# Tuning a nanobody against an anti-sigma B factor antagonist

The target was an anti-sigma B factor antagonist from Gammaproteobacteria, or possibly one domain of it. The site in question was mostly helical, with a few loop residues, and mixed hydrophobic side chains with charged and polar ones.

Target sequence: MASDVTFRIEGDTLHLAGVLDRDAVTELWPQLVRGLGPLRQLDLQTVERIDSAGLALVSELAARLRAQGGGNVTGTPAGLQELCAAYRLSPTLDFNASSAGS

Starting nanobody (VHH): EVQLVESGGGVVQPGRSLRLSCAASGFTFFVYGMHWVRQAPGKGLEWIGNIGFLGGTNYNPSLKSLVTISRDDSTNTLYLQMNSLRAEDTAIYYCARGDPFDAPSDPEDLDDLSWGKGTLVTVSS

Every structure and outcome here was computed rather than measured, with each replacement judged by how a model rated the predicted interface. Numbering runs sequentially along each chain and follows no antibody scheme. Each mutant was made from, and compared with, the best design so far, called the parent. The first parent was the starting nanobody, which the model could not place on the target with confidence.

## Mutant 1: A103Y

A103Y, in CDR3, was predicted to leave binding about the same. Tyrosine offers far more surface than alanine, plus a hydroxyl, but neither version of the nanobody settled into a reliable pose, so there were no contacts to interpret. The parent kept A103.

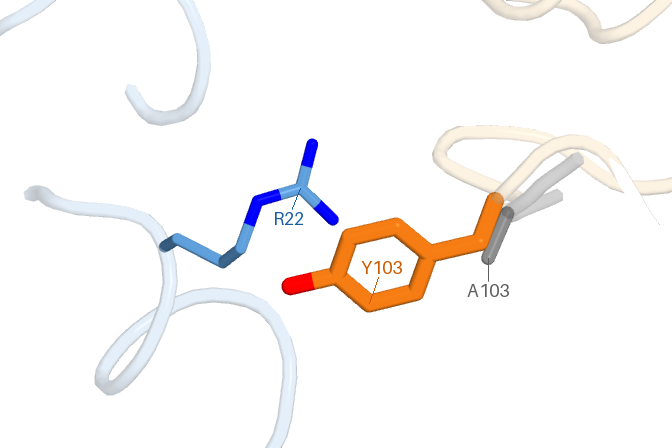
Close-up of A103Y, with the old side chain in gray, the new one in orange and target residue R22 in blue. The close-ups each come from a single predicted structure, whose polar contacts are dashed; the description keeps to bonds found in a majority of the models.

## Mutant 2: F53I

With F53I in CDR2, the nanobody was predicted to bind worse. The replacement traded a flat aromatic ring for a smaller, beta-branched side chain. The ring may have offered something that hydrophobicity alone did not, but both poses were too uncertain to show what. F53 stayed.

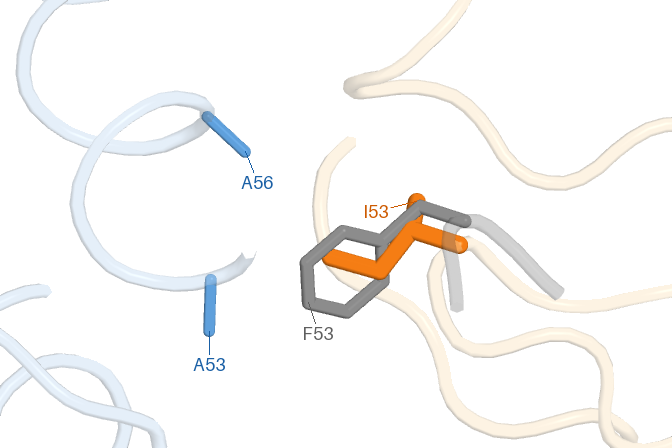
The F53I replacement, shown with target residues A53 and A56.

## Mutant 3: F101M

The CDR3 replacement F101M was predicted to boost binding. Where the parent had lacked a dependable pose, this mutant had one, with M101 nestled against target residues V25, W29, A56, L57 and E60.

That patch is largely hydrophobic, and even glutamate has a nonpolar stretch before its charged tip. Methionine is unbranched and flexible, so it plausibly followed the shape of the patch better than a rigid phenyl ring could. This mutant became the parent.

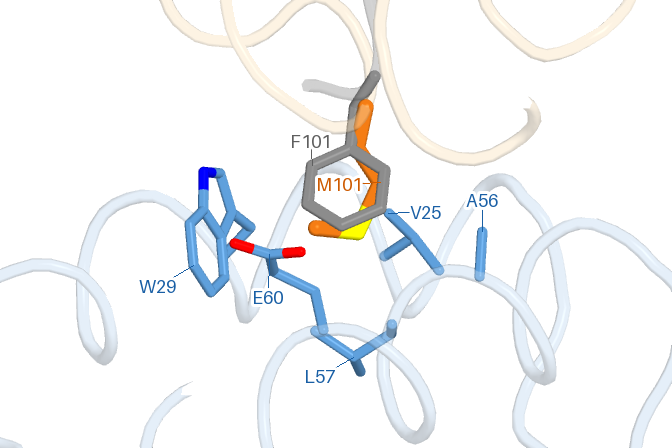
F101M among target residues V25, W29, A56, L57 and E60.

## Mutant 4: V31I/P100L

Combining V31I in CDR1 with P100L in CDR3 was predicted to be very harmful. In the parent, V31 had rested on the target's A56 and E60, and P100 on its W29 and E60. The mutant could no longer be placed confidently.

Isoleucine may have crowded the target helix, while losing proline may have loosened the loop right beside M101. This pair could not separate the two effects, and neither replacement was kept.

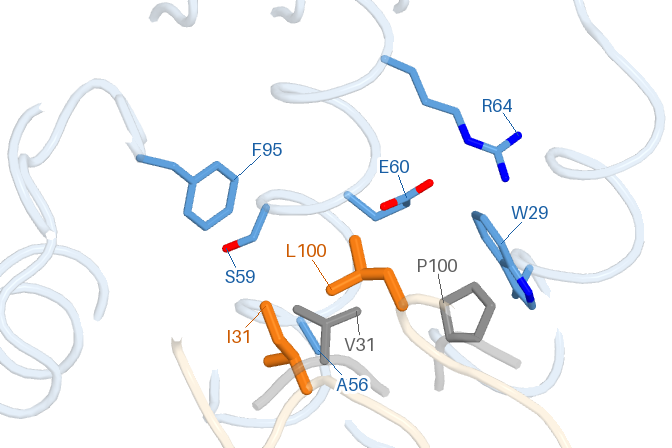
V31I/P100L, with target residues including W29, A56 and E60.

## Mutant 5: A103E

The A103E mutant was predicted to bind better. A103 in CDR3 had made no consistent contact with the target, whereas glutamate formed a salt bridge with the target's R22.

The likely explanation was that glutamate supplied both the reach and the negative charge to pair with that arginine. The tyrosine tried earlier carried no such charge, although it was tested in a parent without a settled pose. E103 was carried forward.

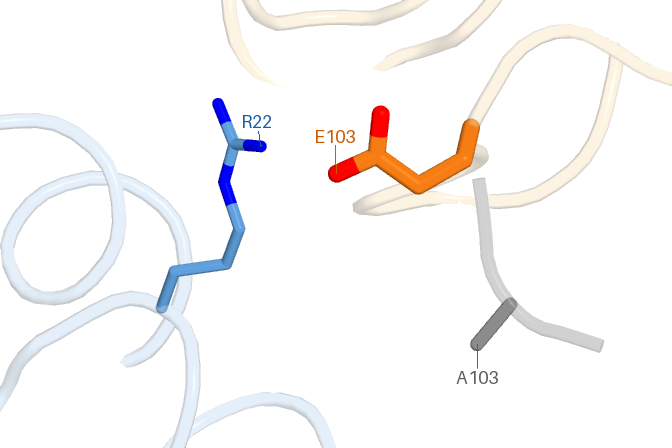
A103E and target residue R22, with the old binder superimposed on the new pose.

## Mutant 6: F30I

F30I, in CDR1, was predicted to diminish binding sharply. F30 had lain across target residues L55, A56, S59, Y87 and L89, a mostly hydrophobic surface well suited to an aromatic ring. With isoleucine, the model lost confidence in the pose.

In this parent, the shorter side chain perhaps could not cover enough of that surface to hold CDR1 in place. The parent retained F30.

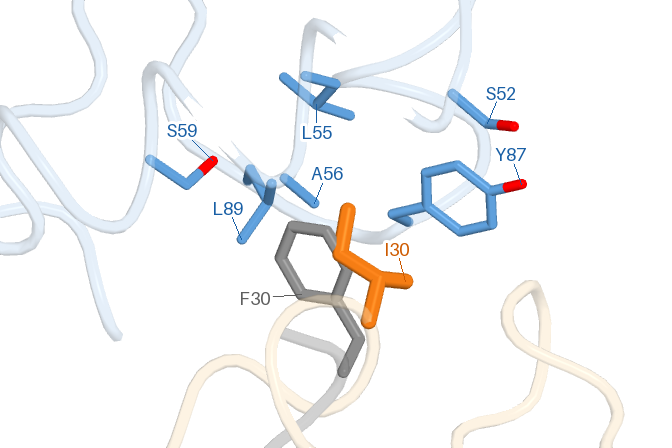
F30I beside target residues including L55, A56, S59, Y87 and L89.

## Mutant 7: V31A/P104S

Together, V31A in CDR1 and P104S in CDR3 were predicted to be helpful. V31 had touched the target's A56 and E60, while A31 touched only A56. Position 104 had no lasting contact as either proline or serine.

A smaller residue at 31 may have let CDR1 sit more comfortably against the helix, even with less contact of its own. Serine could also have helped indirectly by freeing the CDR3 backbone, so neither replacement could take sole credit. Both entered the parent.

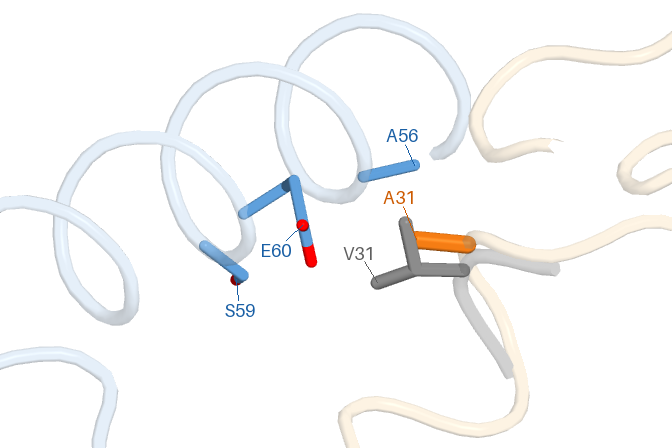
The V31A replacement, with target residues A56, S59 and E60.

## Mutant 8: Y32R

The nanobody was predicted to bind far worse with Y32R in CDR1. Y32 had both hydrogen-bonded to the target's E60 and packed against it. R32 formed a salt bridge with the same glutamate, but the packing was gone.

A charge pair can look like an upgrade, yet both partners must shed water, and arginine's flexible chain must be held still. The salt bridge probably did not repay those costs and the loss of the ring. Y32 was retained.

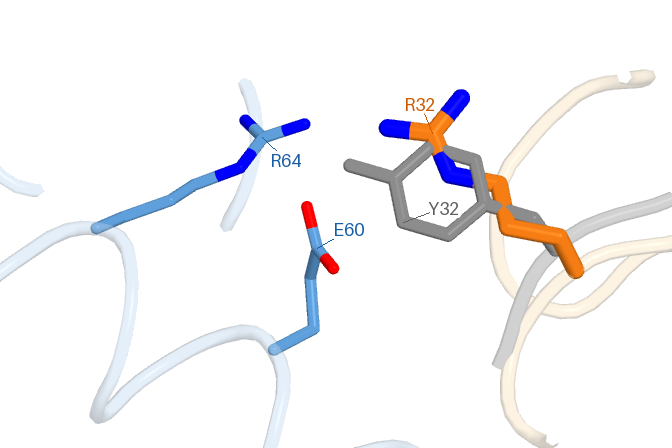
Y32R, shown with target residues E60 and R64.

## Mutant 9: F27R/F30H

The CDR1 pair F27R/F30H was predicted to be harmless, with no clear gain. F27 had only grazed the target's F95, and R27 packed against it. F30 had contacted target residues L55, A56, Y87 and L89. H30 gave up L89, kept the others, and added packing and a hydrogen bond with S59.

Elsewhere, the binder's T28 gained contact with target S59 and a hydrogen bond to E60, and its framework residue D73 met target Y87. The added contacts brought no net benefit, perhaps because polar histidine was a poorer match for the hydrophobic surface. The parent was unchanged.

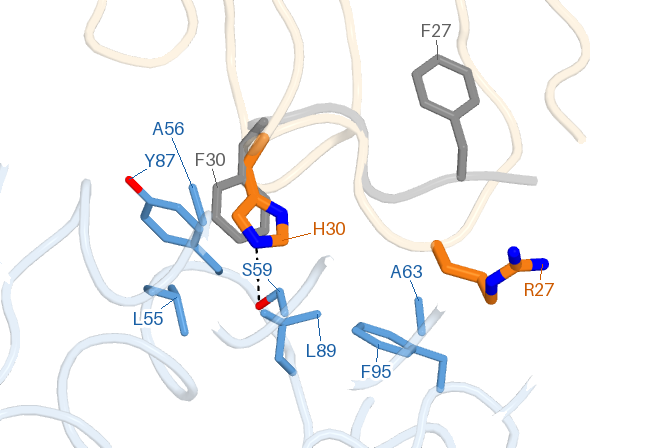
F27R/F30H, with target residues including L55, A56, S59, Y87 and F95.

## Mutant 10: P100E/E103D

P100E/E103D, both in CDR3, was predicted to diminish binding greatly. P100 had packed against the target's W29 and E60 and made a backbone hydrogen bond to W29, while E103 had paired with target R22. The mutant had no trustworthy pose.

Glutamate at 100 would remove proline's rigidity and put a negative charge near E60, and aspartate at 103 would shorten the reach toward R22. Either could have contributed, and both were discarded.

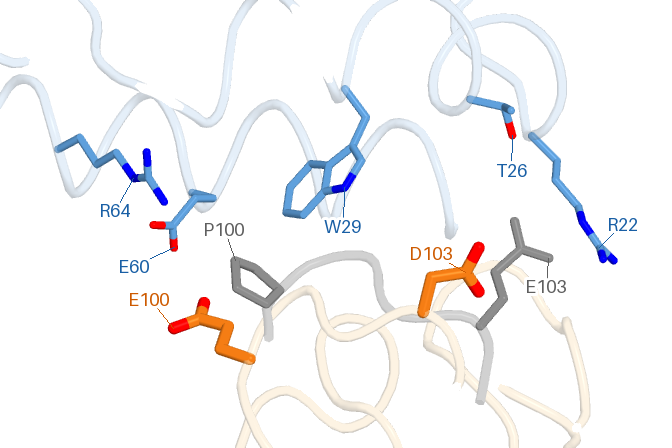
P100E/E103D, with target residues including R22, W29 and E60.

## Mutant 11: A31I

On its own, A31I in CDR1 was predicted to be highly harmful. Alanine had sat against the target's A56, and with isoleucine the nanobody no longer docked convincingly.

This suggested a tight space at position 31. Alanine fitted, valine was compatible with a pose, and both mutants carrying isoleucine lost theirs. It also meant that V31I might have been enough to explain mutant 4. A31 remained in the parent.

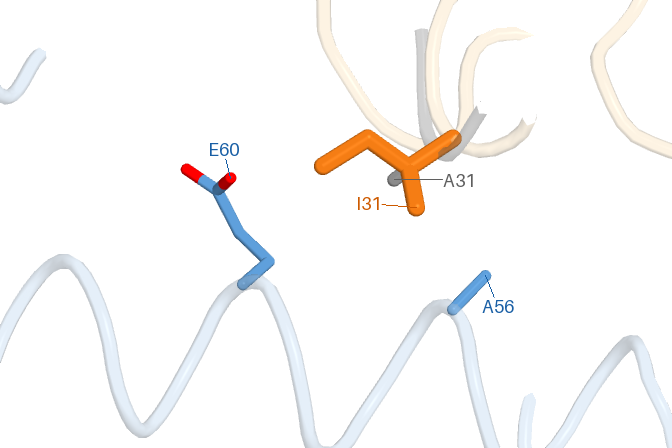
A31I next to target residues A56 and E60.

## Mutant 12: F27I/E103D

Pairing F27I in CDR1 with E103D in CDR3 gave a mutant predicted to bind much worse. The faint contact between F27 and the target's F95 disappeared. D103 still formed the salt bridge to target R22, and the binder's D73 gained contact with target Y87.

These modest changes did not explain so large a drop. Aspartate may have made the bridge with poorer geometry, or F27 may have supported the shape of CDR1 from within. Neither replacement was adopted.

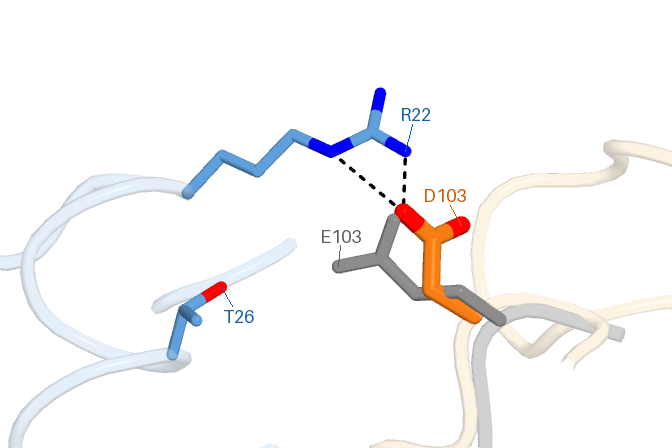
The E103D replacement, with target residues R22 and T26.

## Mutant 13: F30I

Made in a parent that now carried A31 and S104, F30I was predicted to boost binding. I30 kept the contacts with target residues L55, A56 and Y87 but lost L89. Nearby, the binder's T28 gained packing against target S59 and E60, plus a hydrogen bond to E60, while its P100 lost contact with E60.

The same replacement had been predicted to be very harmful in mutant 6, and the two parents differed only by V31A/P104S. A reasonable inference was that a neighboring alanine let CDR1 accommodate isoleucine and bring T28 onto the helix, though a role for S104 could not be excluded. This mutant became the parent.

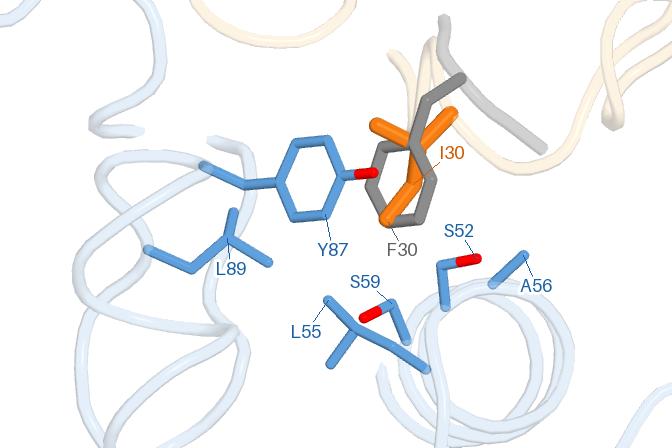
F30I, shown with target residues including L55, A56, S59, Y87 and L89.

## Mutant 14: L110Y

L110Y, in CDR3, was predicted to be neutral. Neither leucine nor tyrosine made a persistent contact with the target, so the new ring and hydroxyl apparently had nothing to engage. The parent kept L110.

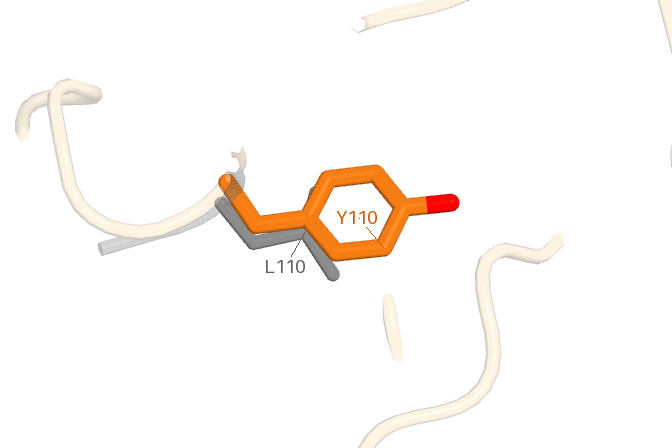
L110Y, with no target residue near enough to be drawn.

## Mutant 15: P100D/M101W

The adjacent CDR3 replacements P100D/M101W were predicted to diminish binding severely. P100 had leaned on the target's W29, and M101 had occupied the patch formed by V25, W29, A56, L57 and E60. No reliable pose remained.

Tryptophan may have been too bulky and rigid there, which would fit the earlier preference for methionine over phenylalanine. Aspartate might equally have disturbed the loop or repelled E60. The pair was dropped.

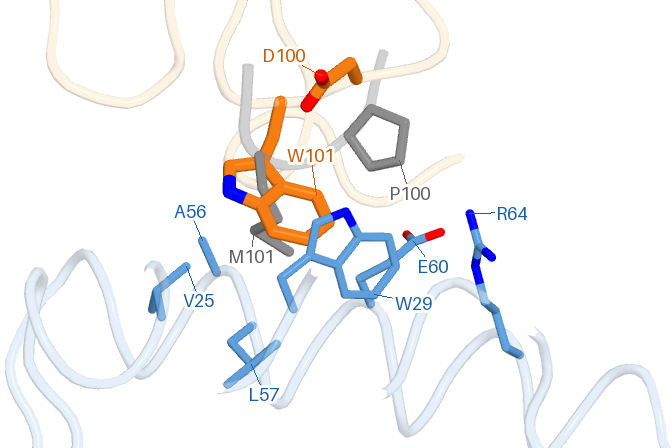
P100D/M101W laid onto the earlier design's pose, with target residues including V25, W29, L57 and E60.

## Mutant 16: F53W/L54Y

With F53W/L54Y in CDR2, the nanobody was predicted to bind far worse. Position 53 still touched target residues V25, A53 and A56, and position 54 still touched R22 and A53. The binder's P100 even regained its backbone hydrogen bond to target W29.

The contacts therefore left the result unexplained. Both side chains grew without finding new partners, so crowding was one possibility. F53 and L54 stayed.

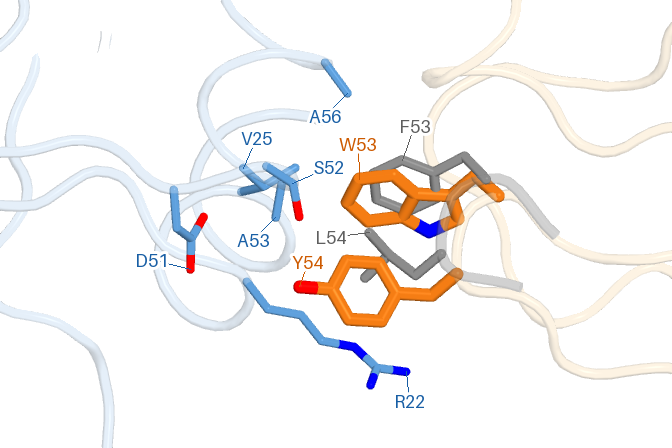
F53W/L54Y, with target residues including R22, V25, A53 and A56.

## Mutant 17: G26I/Y32F

G26I/Y32F, in CDR1, was predicted to be harmful. G26 had brushed the target's F95, whereas I26 made no regular contact. F32 still packed against target E60 but lacked the hydroxyl to hydrogen-bond with it, and the binder's T28 lost its packing against E60.

The missing hydrogen bond was a plausible cause, consistent with Y32R in suggesting that both ring and hydroxyl mattered. Replacing glycine could also have strained the loop backbone. Neither replacement was kept.

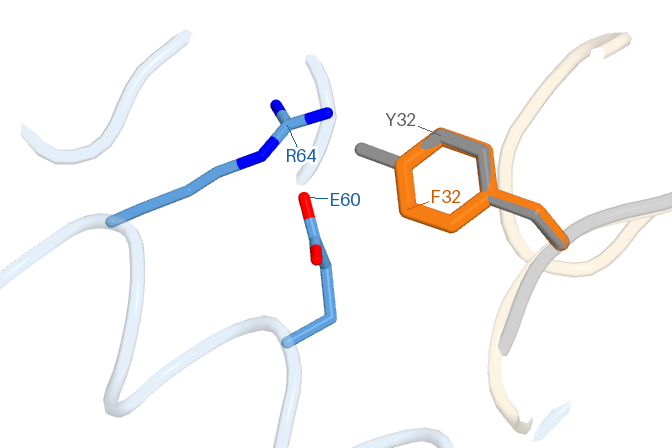
The Y32F replacement, with target residues E60 and R64.

## The resulting design: F30I/V31A/F101M/A103E/P104S

The best design overall was mutant 13. It had a confidently modelled interface and was predicted to bind far better than the starting nanobody.

Final sequence: EVQLVESGGGVVQPGRSLRLSCAASGFTFIAYGMHWVRQAPGKGLEWIGNIGFLGGTNYNPSLKSLVTISRDDSTNTLYLQMNSLRAEDTAIYYCARGDPMDESSDPEDLDDLSWGKGTLVTVSS

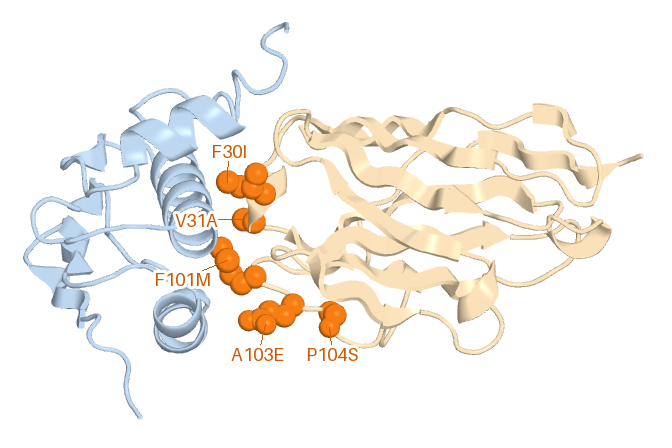
The whole final complex, with the target in pale blue, the binder in pale orange and the side chains that differ from the start as orange spheres.

## What this target wants from a binder

The predictions favored closely fitting hydrophobic side chains supported by a few polar contacts. In CDR3, that meant a flexible methionine at 101 against the target's V25, W29, A56, L57 and E60, and a glutamate at 103 to pair with its R22. Proline at 100 lay against target W29, and every mutant that replaced it was predicted to bind far worse, though it was never changed alone.

In CDR1, the predictions favored a small residue at 31 facing target A56, and tyrosine at 32 to pack and hydrogen-bond with target E60, which the binder's T28 also engaged. Position 30 suited a hydrophobic side chain against the target's L55, A56 and Y87, with isoleucine preferred to phenylalanine only once V31A/P104S was present. In CDR2, F53 and L54 covered the area around target A53, while framework D73 touched target Y87.

The clearest things to avoid, as modelled, were isoleucine at 31 or 53, arginine at 32 and phenylalanine at 101. Acidic residues at 100, tryptophan at 101, aspartate at 103, phenylalanine at 32 and larger aromatics in CDR2 were also suspect, but were tested only in pairs. Overall, the predictions favored fit over added bulk or extra contacts, and that fit could depend on the rest of the binder's sequence.